The target was a coiled coil domain-containing protein from Cyanophyceae.

Target sequence: MANQLNKTLEQNAENQKRYKEKVKAQIDKIDARIDEFRAKVDQAEADGKLKYQNMLEELTAKRDAAQQKFDELQNASESAWDDLQKGFESAWQELDQSFQKAVNNF

Starting nanobody, numbered sequentially along the chain: QVQLAESGGGLVQPGGSLRLSCSASGGNFGSYTMGWYRQAPGKQRELVASITGPTLELTNYADSVKGRFTISRDNVEKRVYLEMNNLKPEDTAVYYCNARRGDDDYWGQGTQVTVSS

Co-folded model of the target and the binder:
Amino acid sequence: MANQLNKTLEQNAENQKRYKEKVKAQIDKIDARIDEFRAKVDQAEADGKLKYQNMLEELTAKRDAAQQKFDELQNASESAWDDLQKGFESAWQELDQSFQKAVNNF
Amino acid sequence: QVQLAESGGGLVQPGGSLRLSCSASGGNFGSYTMGWYRQAPGKQRELVASITGPTLELTNYADSVKGRFTISRDNVEKRVYLEMNNLKPEDTAVYYCNARRGDDDYWGQGTQVTVSS
Repeated sequence: MANQLNKTLEQNAENQKRYKEKVKAQIDKIDARIDEFRAKVDQAEADGKLKYQNMLEELTAKRDAAQQKFDELQNASESAWDDLQKGFESAWQELDQSFQKAVNNF
Repeated sequence: QVQLAESGGGLVQPGGSLRLSCSASGGNFGSYTMGWYRQAPGKQRELVASITGPTLELTNYADSVKGRFTISRDNVEKRVYLEMNNLKPEDTAVYYCNARRGDDDYWGQGTQVTVSS
């Protein structure tokens, strides 16, 4: 009983660590793409600039929301992990939609 | 409302491979986290793999299948796949496709995978 519980706890912790590492790497890539999009907005002509600014603001807000949920997940207890992961993934899906829209329009 | 249909199950020897497929229809496929769950007789249903999508894919695997199974999604054809390699008898179960968004869960009817000599 104790050996099986300890093995399960070790496996869960390692899986959570790998998941956190994946998310951090993805957020870093998204941040780099946001910087590229911001530079394009700064050089856009006035007629189109507002549309691109609004799109960038939406993307950045969704990125910030996902980051906030990720911060909560990084500090989660074992008992809170599953619920916090679901909330994070919901925010992640909203970010995904905004990111796809930005990629298709920039 | 999403409808899910699994296929690709069967009988395979230990060490063998199978590829499960799940068709999704209805709803906005891109808004769901897709997953594969399995249930062996007398056991609770457990997560095997999940994948967010469609652009910012995050994958999650049960430790028991990591390195052997790969989940992927085809967002054009609205399909989810589970590539299963180096199969073991403990992988024997009914495998279910799942689509999740918030509190909404949708399930397929399942496909049997049997790993036996």

All structures and effects described here were model-based predictions, with none tested experimentally.

## Variant 1

Changing the binder's leucine 56 to tryptophan (CDR2) and arginine 100 to lysine (CDR3) was predicted to make it bind far less strongly than the starting design, which remained the reference. Leu56 had nestled among the target's Ile30, Trp92, Leu95, Asp96 and Phe99, while Arg100 lay near the target's like-charged Lys86. The variant could not be placed reliably. Lysine kept the charge, so tryptophan's bulk was the likelier, though unproven, cause.

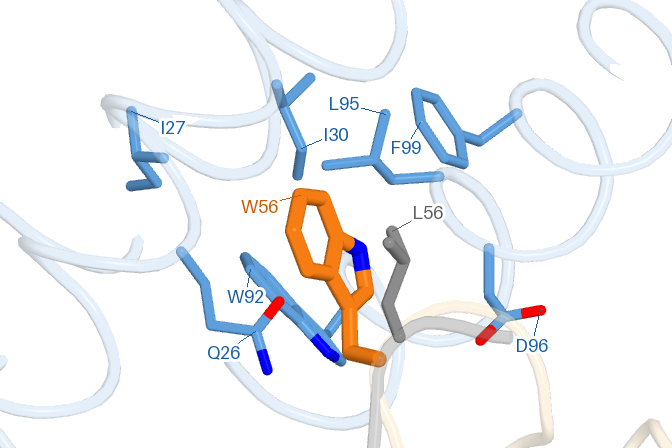
Leucine 56 to tryptophan, laid onto the earlier design's pose near target Ile30, Trp92 and Phe99, with the old side chain gray, the new one orange and target residues blue. In every panel, a dashed line is a polar contact in that particular model; a bond that most other predictions lack is treated as absent in the text.

## Variant 2

With threonine 55 to aspartate in CDR2, the binder was predicted to grip far worse, and the edit was dropped. Thr55 had hydrogen-bonded to the target's Asp96 and rested against Phe99. Aspartate lost these contacts and put a negative charge beside Asp96. Repulsion probably outweighed new packing on the target's Gln97 and Gln100.

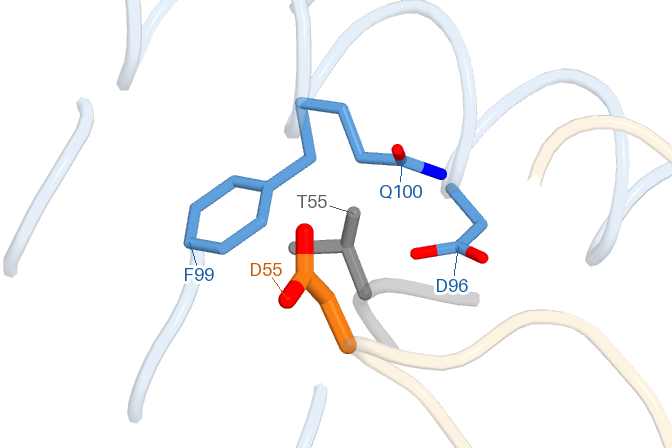
Threonine 55 to aspartate, with target Asp96, Phe99 and Gln100.

## Variant 3

The CDR2 edits threonine 52 to phenylalanine and threonine 55 to isoleucine gave a far looser predicted hold than the reference and were discarded. Thr52 had lain against the target's Glu89 and Trp92, where a ring may not have fitted, and isoleucine lacked Thr55's hydrogen-bonding hydroxyl. No dependable pose emerged, and either edit could have been responsible.

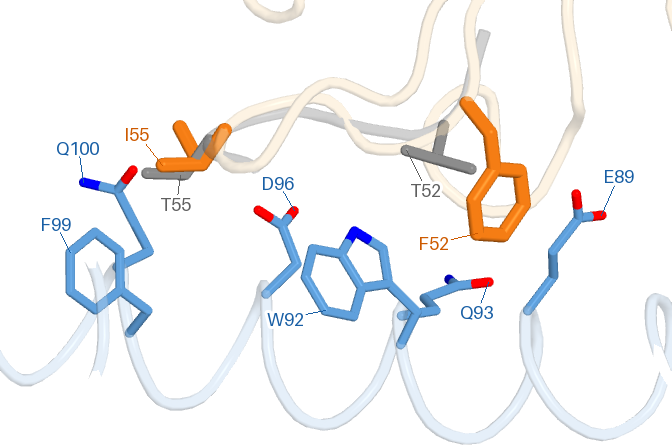
Threonine 52 to phenylalanine and threonine 55 to isoleucine, with target Glu89, Trp92, Asp96 and Phe99.

## Variant 4

For threonine 33 to serine (CDR1) with leucine 58 to arginine (CDR2), the computed verdict was a severely impaired binder, so the reference stood. Thr33 had only grazed the target, whereas Leu58 had packed against its Tyr19, Lys22, Val23, Phe88 and Trp92. The variant's position was uncertain, but a positive charge in that largely hydrophobic patch was a plausible problem.

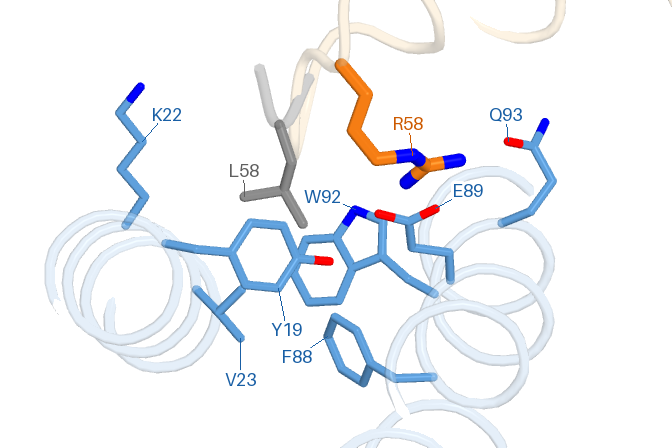
Leucine 58 to arginine, with target Tyr19, Lys22, Val23, Phe88 and Trp92.

## Variant 5

The variant with asparagine 28 to serine (CDR1) and leucine 58 to tryptophan was expected to bind much worse and was set aside. It had no reliable pose. Since the binder's Asn28 had merely brushed the target's Gln97, suspicion fell on tryptophan, which is hydrophobic but perhaps too large for the space leucine had filled.

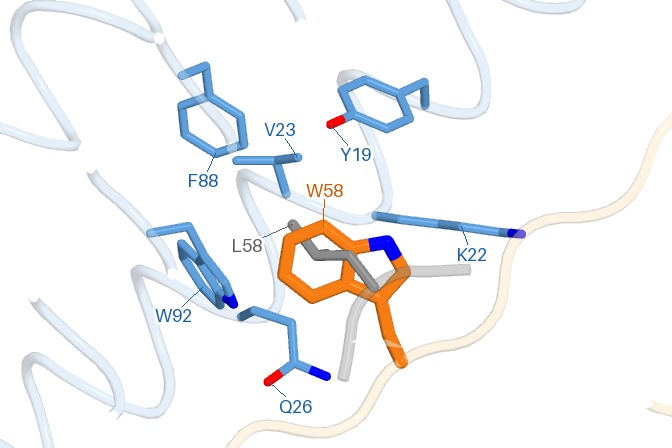
Leucine 58 to tryptophan, with target Tyr19, Val23, Phe88 and Trp92.

## Variant 6

The variant with threonine 33 to valine and leucine 56 to phenylalanine was predicted to bind more strongly, and it became the reference. Val33 packed against the target's Gln93, which threonine had hardly reached. Phe56 kept the backbone hydrogen bonds to the target's Trp92 and Asp96 and the packing on Ile30 and Phe99, trading Leu95 for Gln26. Elsewhere, the binder's Ser50 and Asn60 gained hydrogen bonds to the target's Glu89 and Gln85, respectively. Closer nonpolar packing may have helped, though the edits' shares were unknown.

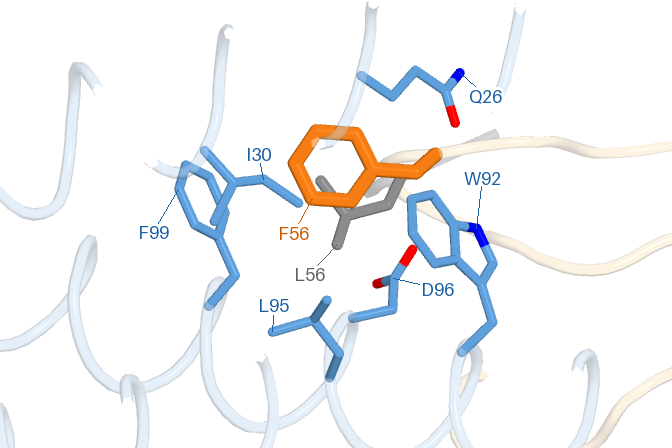
Leucine 56 to phenylalanine, with target Gln26, Ile30, Trp92, Leu95 and Phe99.

## Variant 7

With asparagine 28 to methionine and proline 54 to alanine (CDR2), the modelled grip was far worse, and neither edit was kept. Met28 made no lasting contact. Ala54 gave up proline's packing on the target's Gln100 but gained a backbone hydrogen bond to Asp96, using an amide hydrogen that proline lacks. This exchange did not readily explain so large a loss.

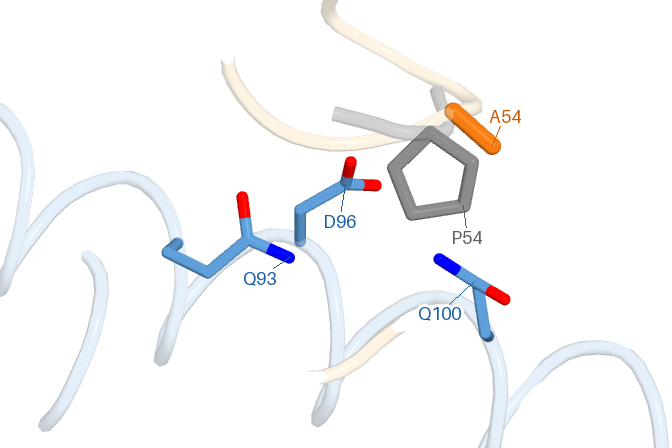
Proline 54 to alanine, with target Gln93, Asp96 and Gln100.

## Variant 8

Judged against the reference, tyrosine 32 to arginine in CDR1 loosened the predicted hold and was not retained. Both residues hydrogen-bonded to the target's Gln93 through the backbone, but the binder's Ser50 lost its bond to the target's Glu89. The effect may have been indirect, with tyrosine helping to position the loops.

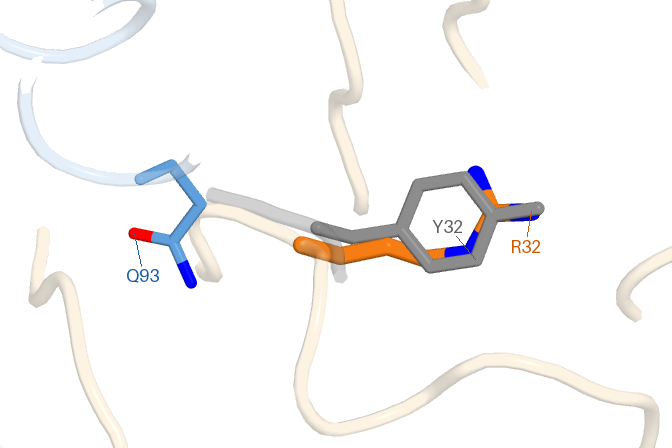
Tyrosine 32 to arginine, with target Gln93.

## Variant 9

Phenylalanine 56 to leucine with aspartate 105 to glutamate (CDR3) yielded a roughly equivalent binder in the prediction, leaving the reference unchanged. Leu56 regained the target's Leu95 and lost Gln26. The longer Glu105 formed a salt bridge with the target's Lys86, where aspartate had made no stable contact. That bridge may have offset a cost at position 56, or both edits may have mattered little.

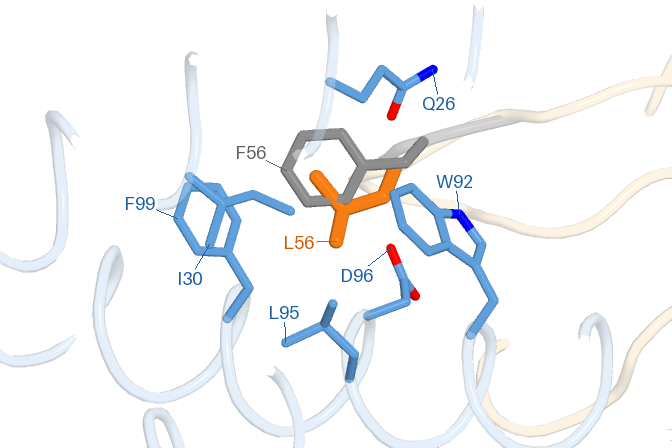
Phenylalanine 56 to leucine, with target Gln26, Ile30, Trp92, Leu95 and Phe99.

## Variant 10

Proline 54 to valine with phenylalanine 56 to leucine was expected to bind worse, and the pair was dropped. Val54 kept the packing on the target's Gln100 and added a backbone hydrogen bond to Asp96, while the binder's Thr55 lost its side-chain bond to that aspartate. Leu56 lost the target's Gln26 without recovering Leu95. Thinner packing there was a possible cause, though neither edit was isolated.

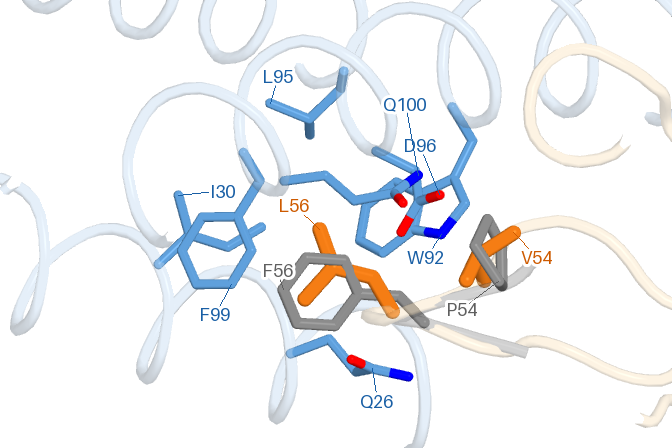
Proline 54 to valine and phenylalanine 56 to leucine, with target Gln26, Ile30, Trp92, Asp96 and Gln100.

## Variant 11

The phenylalanine 56 to lysine variant was predicted to bind far less strongly and was discarded. It could not be positioned with confidence. Phenylalanine had packed among the target's Ile30, Trp92 and Phe99, and burying a charge there was presumably costly, even with the acidic Asp96 nearby.

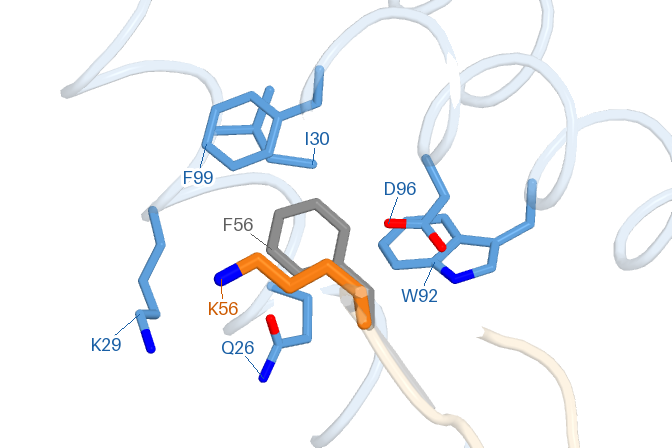
Phenylalanine 56 to lysine, with target Ile30, Trp92, Asp96 and Phe99.

## Variant 12

With glycine 53 to asparagine and proline 54 to tyrosine, both in CDR2, the predicted grip was much worse, so the reference stayed. Gly53's backbone had hydrogen-bonded to the target's Gln93, and Pro54 had rested on Gln100. No credible pose was found. Either larger residue could have crowded the target or reshaped the loop.

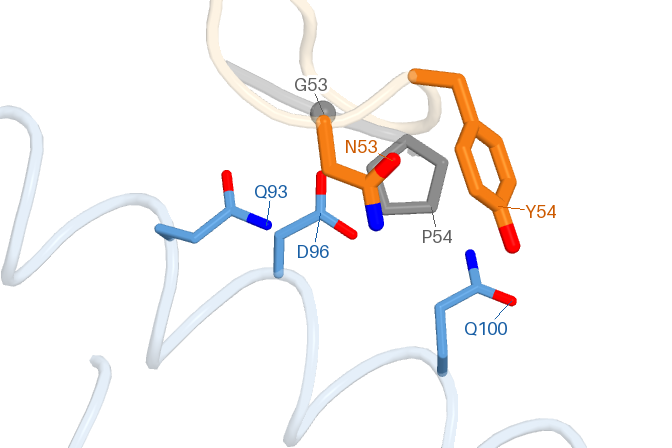
Glycine 53 to asparagine and proline 54 to tyrosine, with target Gln93, Asp96 and Gln100.

## Variant 13

Glycine 53 to valine with glutamate 57 to lysine (CDR2) left the computed hold far looser than the reference's, and both were dropped. The pose was again unreliable. Glu57 had bonded through its backbone to the target's Lys22, so reversing its charge may have brought repulsion. Alternatively, binder position 53 may have needed glycine's small size and backbone freedom.

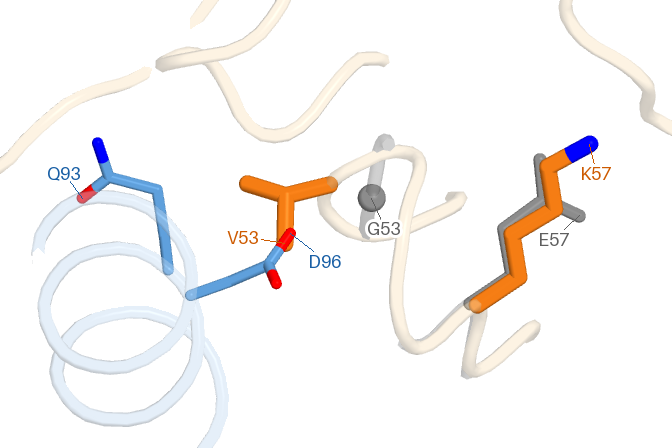
Glycine 53 to valine and glutamate 57 to lysine, with target Gln93 and Asp96.

## Variant 14

For serine 50 to arginine (CDR2) with proline 54 to valine, the predicted verdict was an improved binder, which became the reference. Arg50 replaced serine's hydrogen bond to the target's Glu89 with a salt bridge. Val54 again bonded through its backbone to the target's Asp96 and packed on Gln100. The binder's Thr55 lost its side-chain bond to Asp96, and Asn60 its bond to the target's Gln85. Charge pairing plausibly helped, but Arg50 was never tried alone.

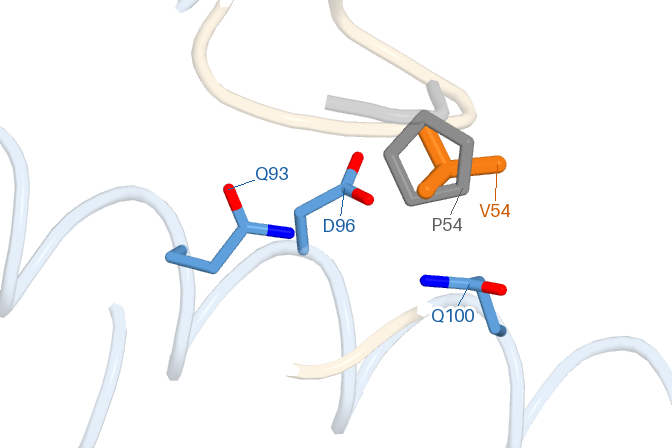
Proline 54 to valine, with target Gln93, Asp96 and Gln100.

## Variant 15

The variant with threonine 52 to serine and glutamate 57 to tyrosine was expected to bind about the same and was not adopted. Ser52 still touched the target's Glu89 but no longer Trp92. Tyr57 kept the backbone hydrogen bond that Glu57 now made to the target's Gln26, a contact needing no particular side chain. New bonds from the binder's Thr55 and Asn60 to the target's Gln100 and Gln85 may have balanced the lost packing.

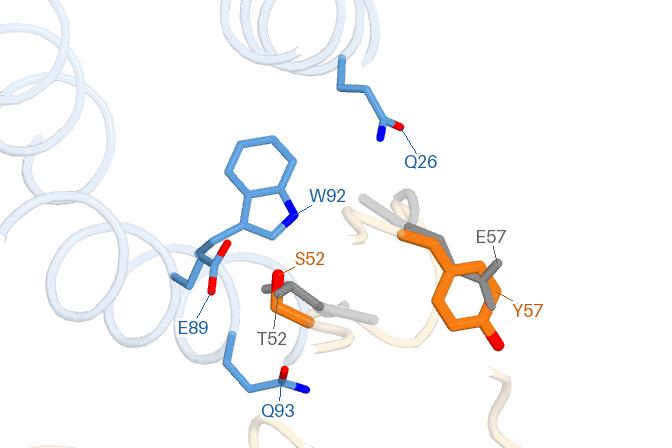
Threonine 52 to serine and glutamate 57 to tyrosine, with target Gln26, Glu89 and Trp92.

## Variant 16

The leucine 58 to isoleucine variant was predicted to bind more strongly and took over as the reference. Ile58 kept the target's Val23, Phe88 and Trp92 and exchanged Lys22 for Tyr19 and Gln26. The binder's Phe56 shifted from the target's Gln26 to Arg33, and Thr55 and Thr59 gained hydrogen bonds to the target's Gln100 and Lys22, respectively. Size and hydrophobicity barely changed, so branching nearer the backbone apparently suited this patch.

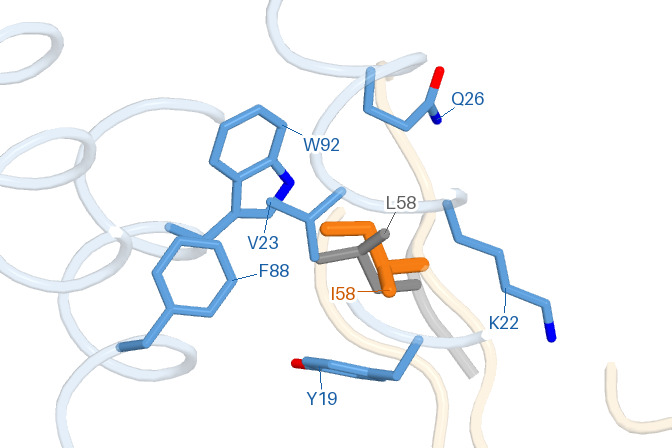
Leucine 58 to isoleucine, with target Tyr19, Val23, Gln26, Phe88 and Trp92.

## Variant 17

With phenylalanine 56 to tryptophan, the binder was predicted to grip far worse, and the edit was not kept. Trp56 retained the backbone bonds and most of the packing, swapping the target's Arg33 for Gln26. However, the binder's Ile58 lost the target's Gln26, and Asn60 lost Tyr19. The larger ring may have nudged the rest of the loop out of place.

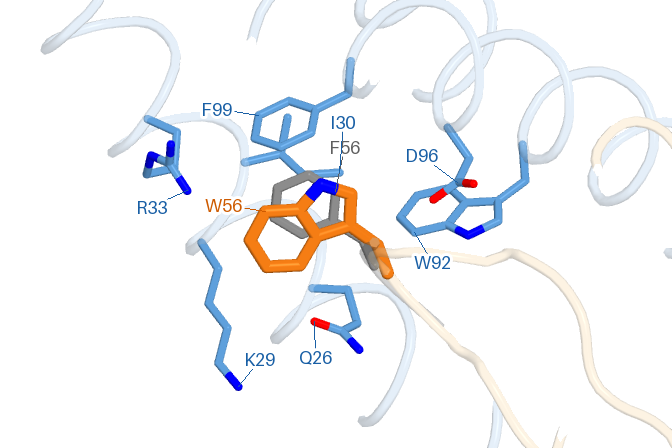
Phenylalanine 56 to tryptophan, with target Gln26, Lys29, Ile30, Arg33, Trp92 and Phe99.

## Final design

Variant 16 was the best overall, predicted to bind far better than the start. It carried threonine 33 to valine, serine 50 to arginine, proline 54 to valine, leucine 56 to phenylalanine and leucine 58 to isoleucine.

Final sequence: QVQLAESGGGLVQPGGSLRLSCSASGGNFGSYVMGWYRQAPGKQRELVARITGVTFEITNYADSVKGRFTISRDNVEKRVYLEMNNLKPEDTAVYYCNARRGDDDYWGQGTQVTVSS

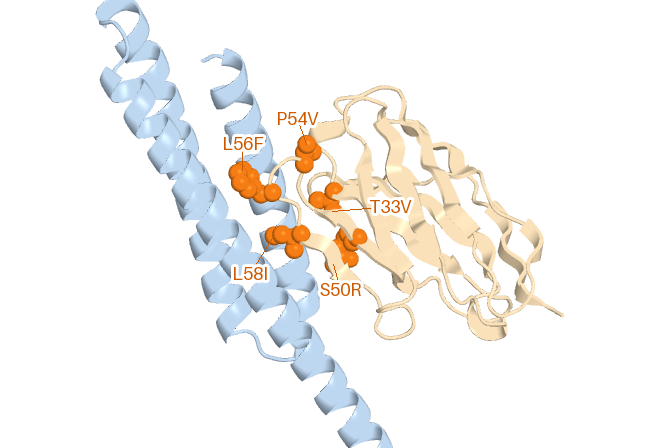
The whole final complex, with the target pale blue, the binder pale orange and side chains that differ from the start as orange spheres.

## What the target wanted

The predictions favored an interface carried by CDR2, with hydrophobic side chains of the right size on the target's helices. Binder position 56 suited phenylalanine, or leucine, against the target's Ile30, Trp92 and Phe99. Position 58 suited isoleucine best, against the target's Tyr19, Val23, Phe88 and Trp92. Every variant with tryptophan or a positive charge at either position fared far worse.

Around this core, the predictions favored keeping the loop's backbone hydrogen bonds to the target's Lys22, Gln26, Trp92, Gln93 and Asp96. That argued for retaining the binder's Gly53 and Thr55 and a small residue at 52, and especially for avoiding a negative charge at 55, beside the target's Asp96. Arginine at binder position 50, facing the target's Glu89, and valines at 33 and 54 belonged to favored combinations, although their individual contributions remained unresolved.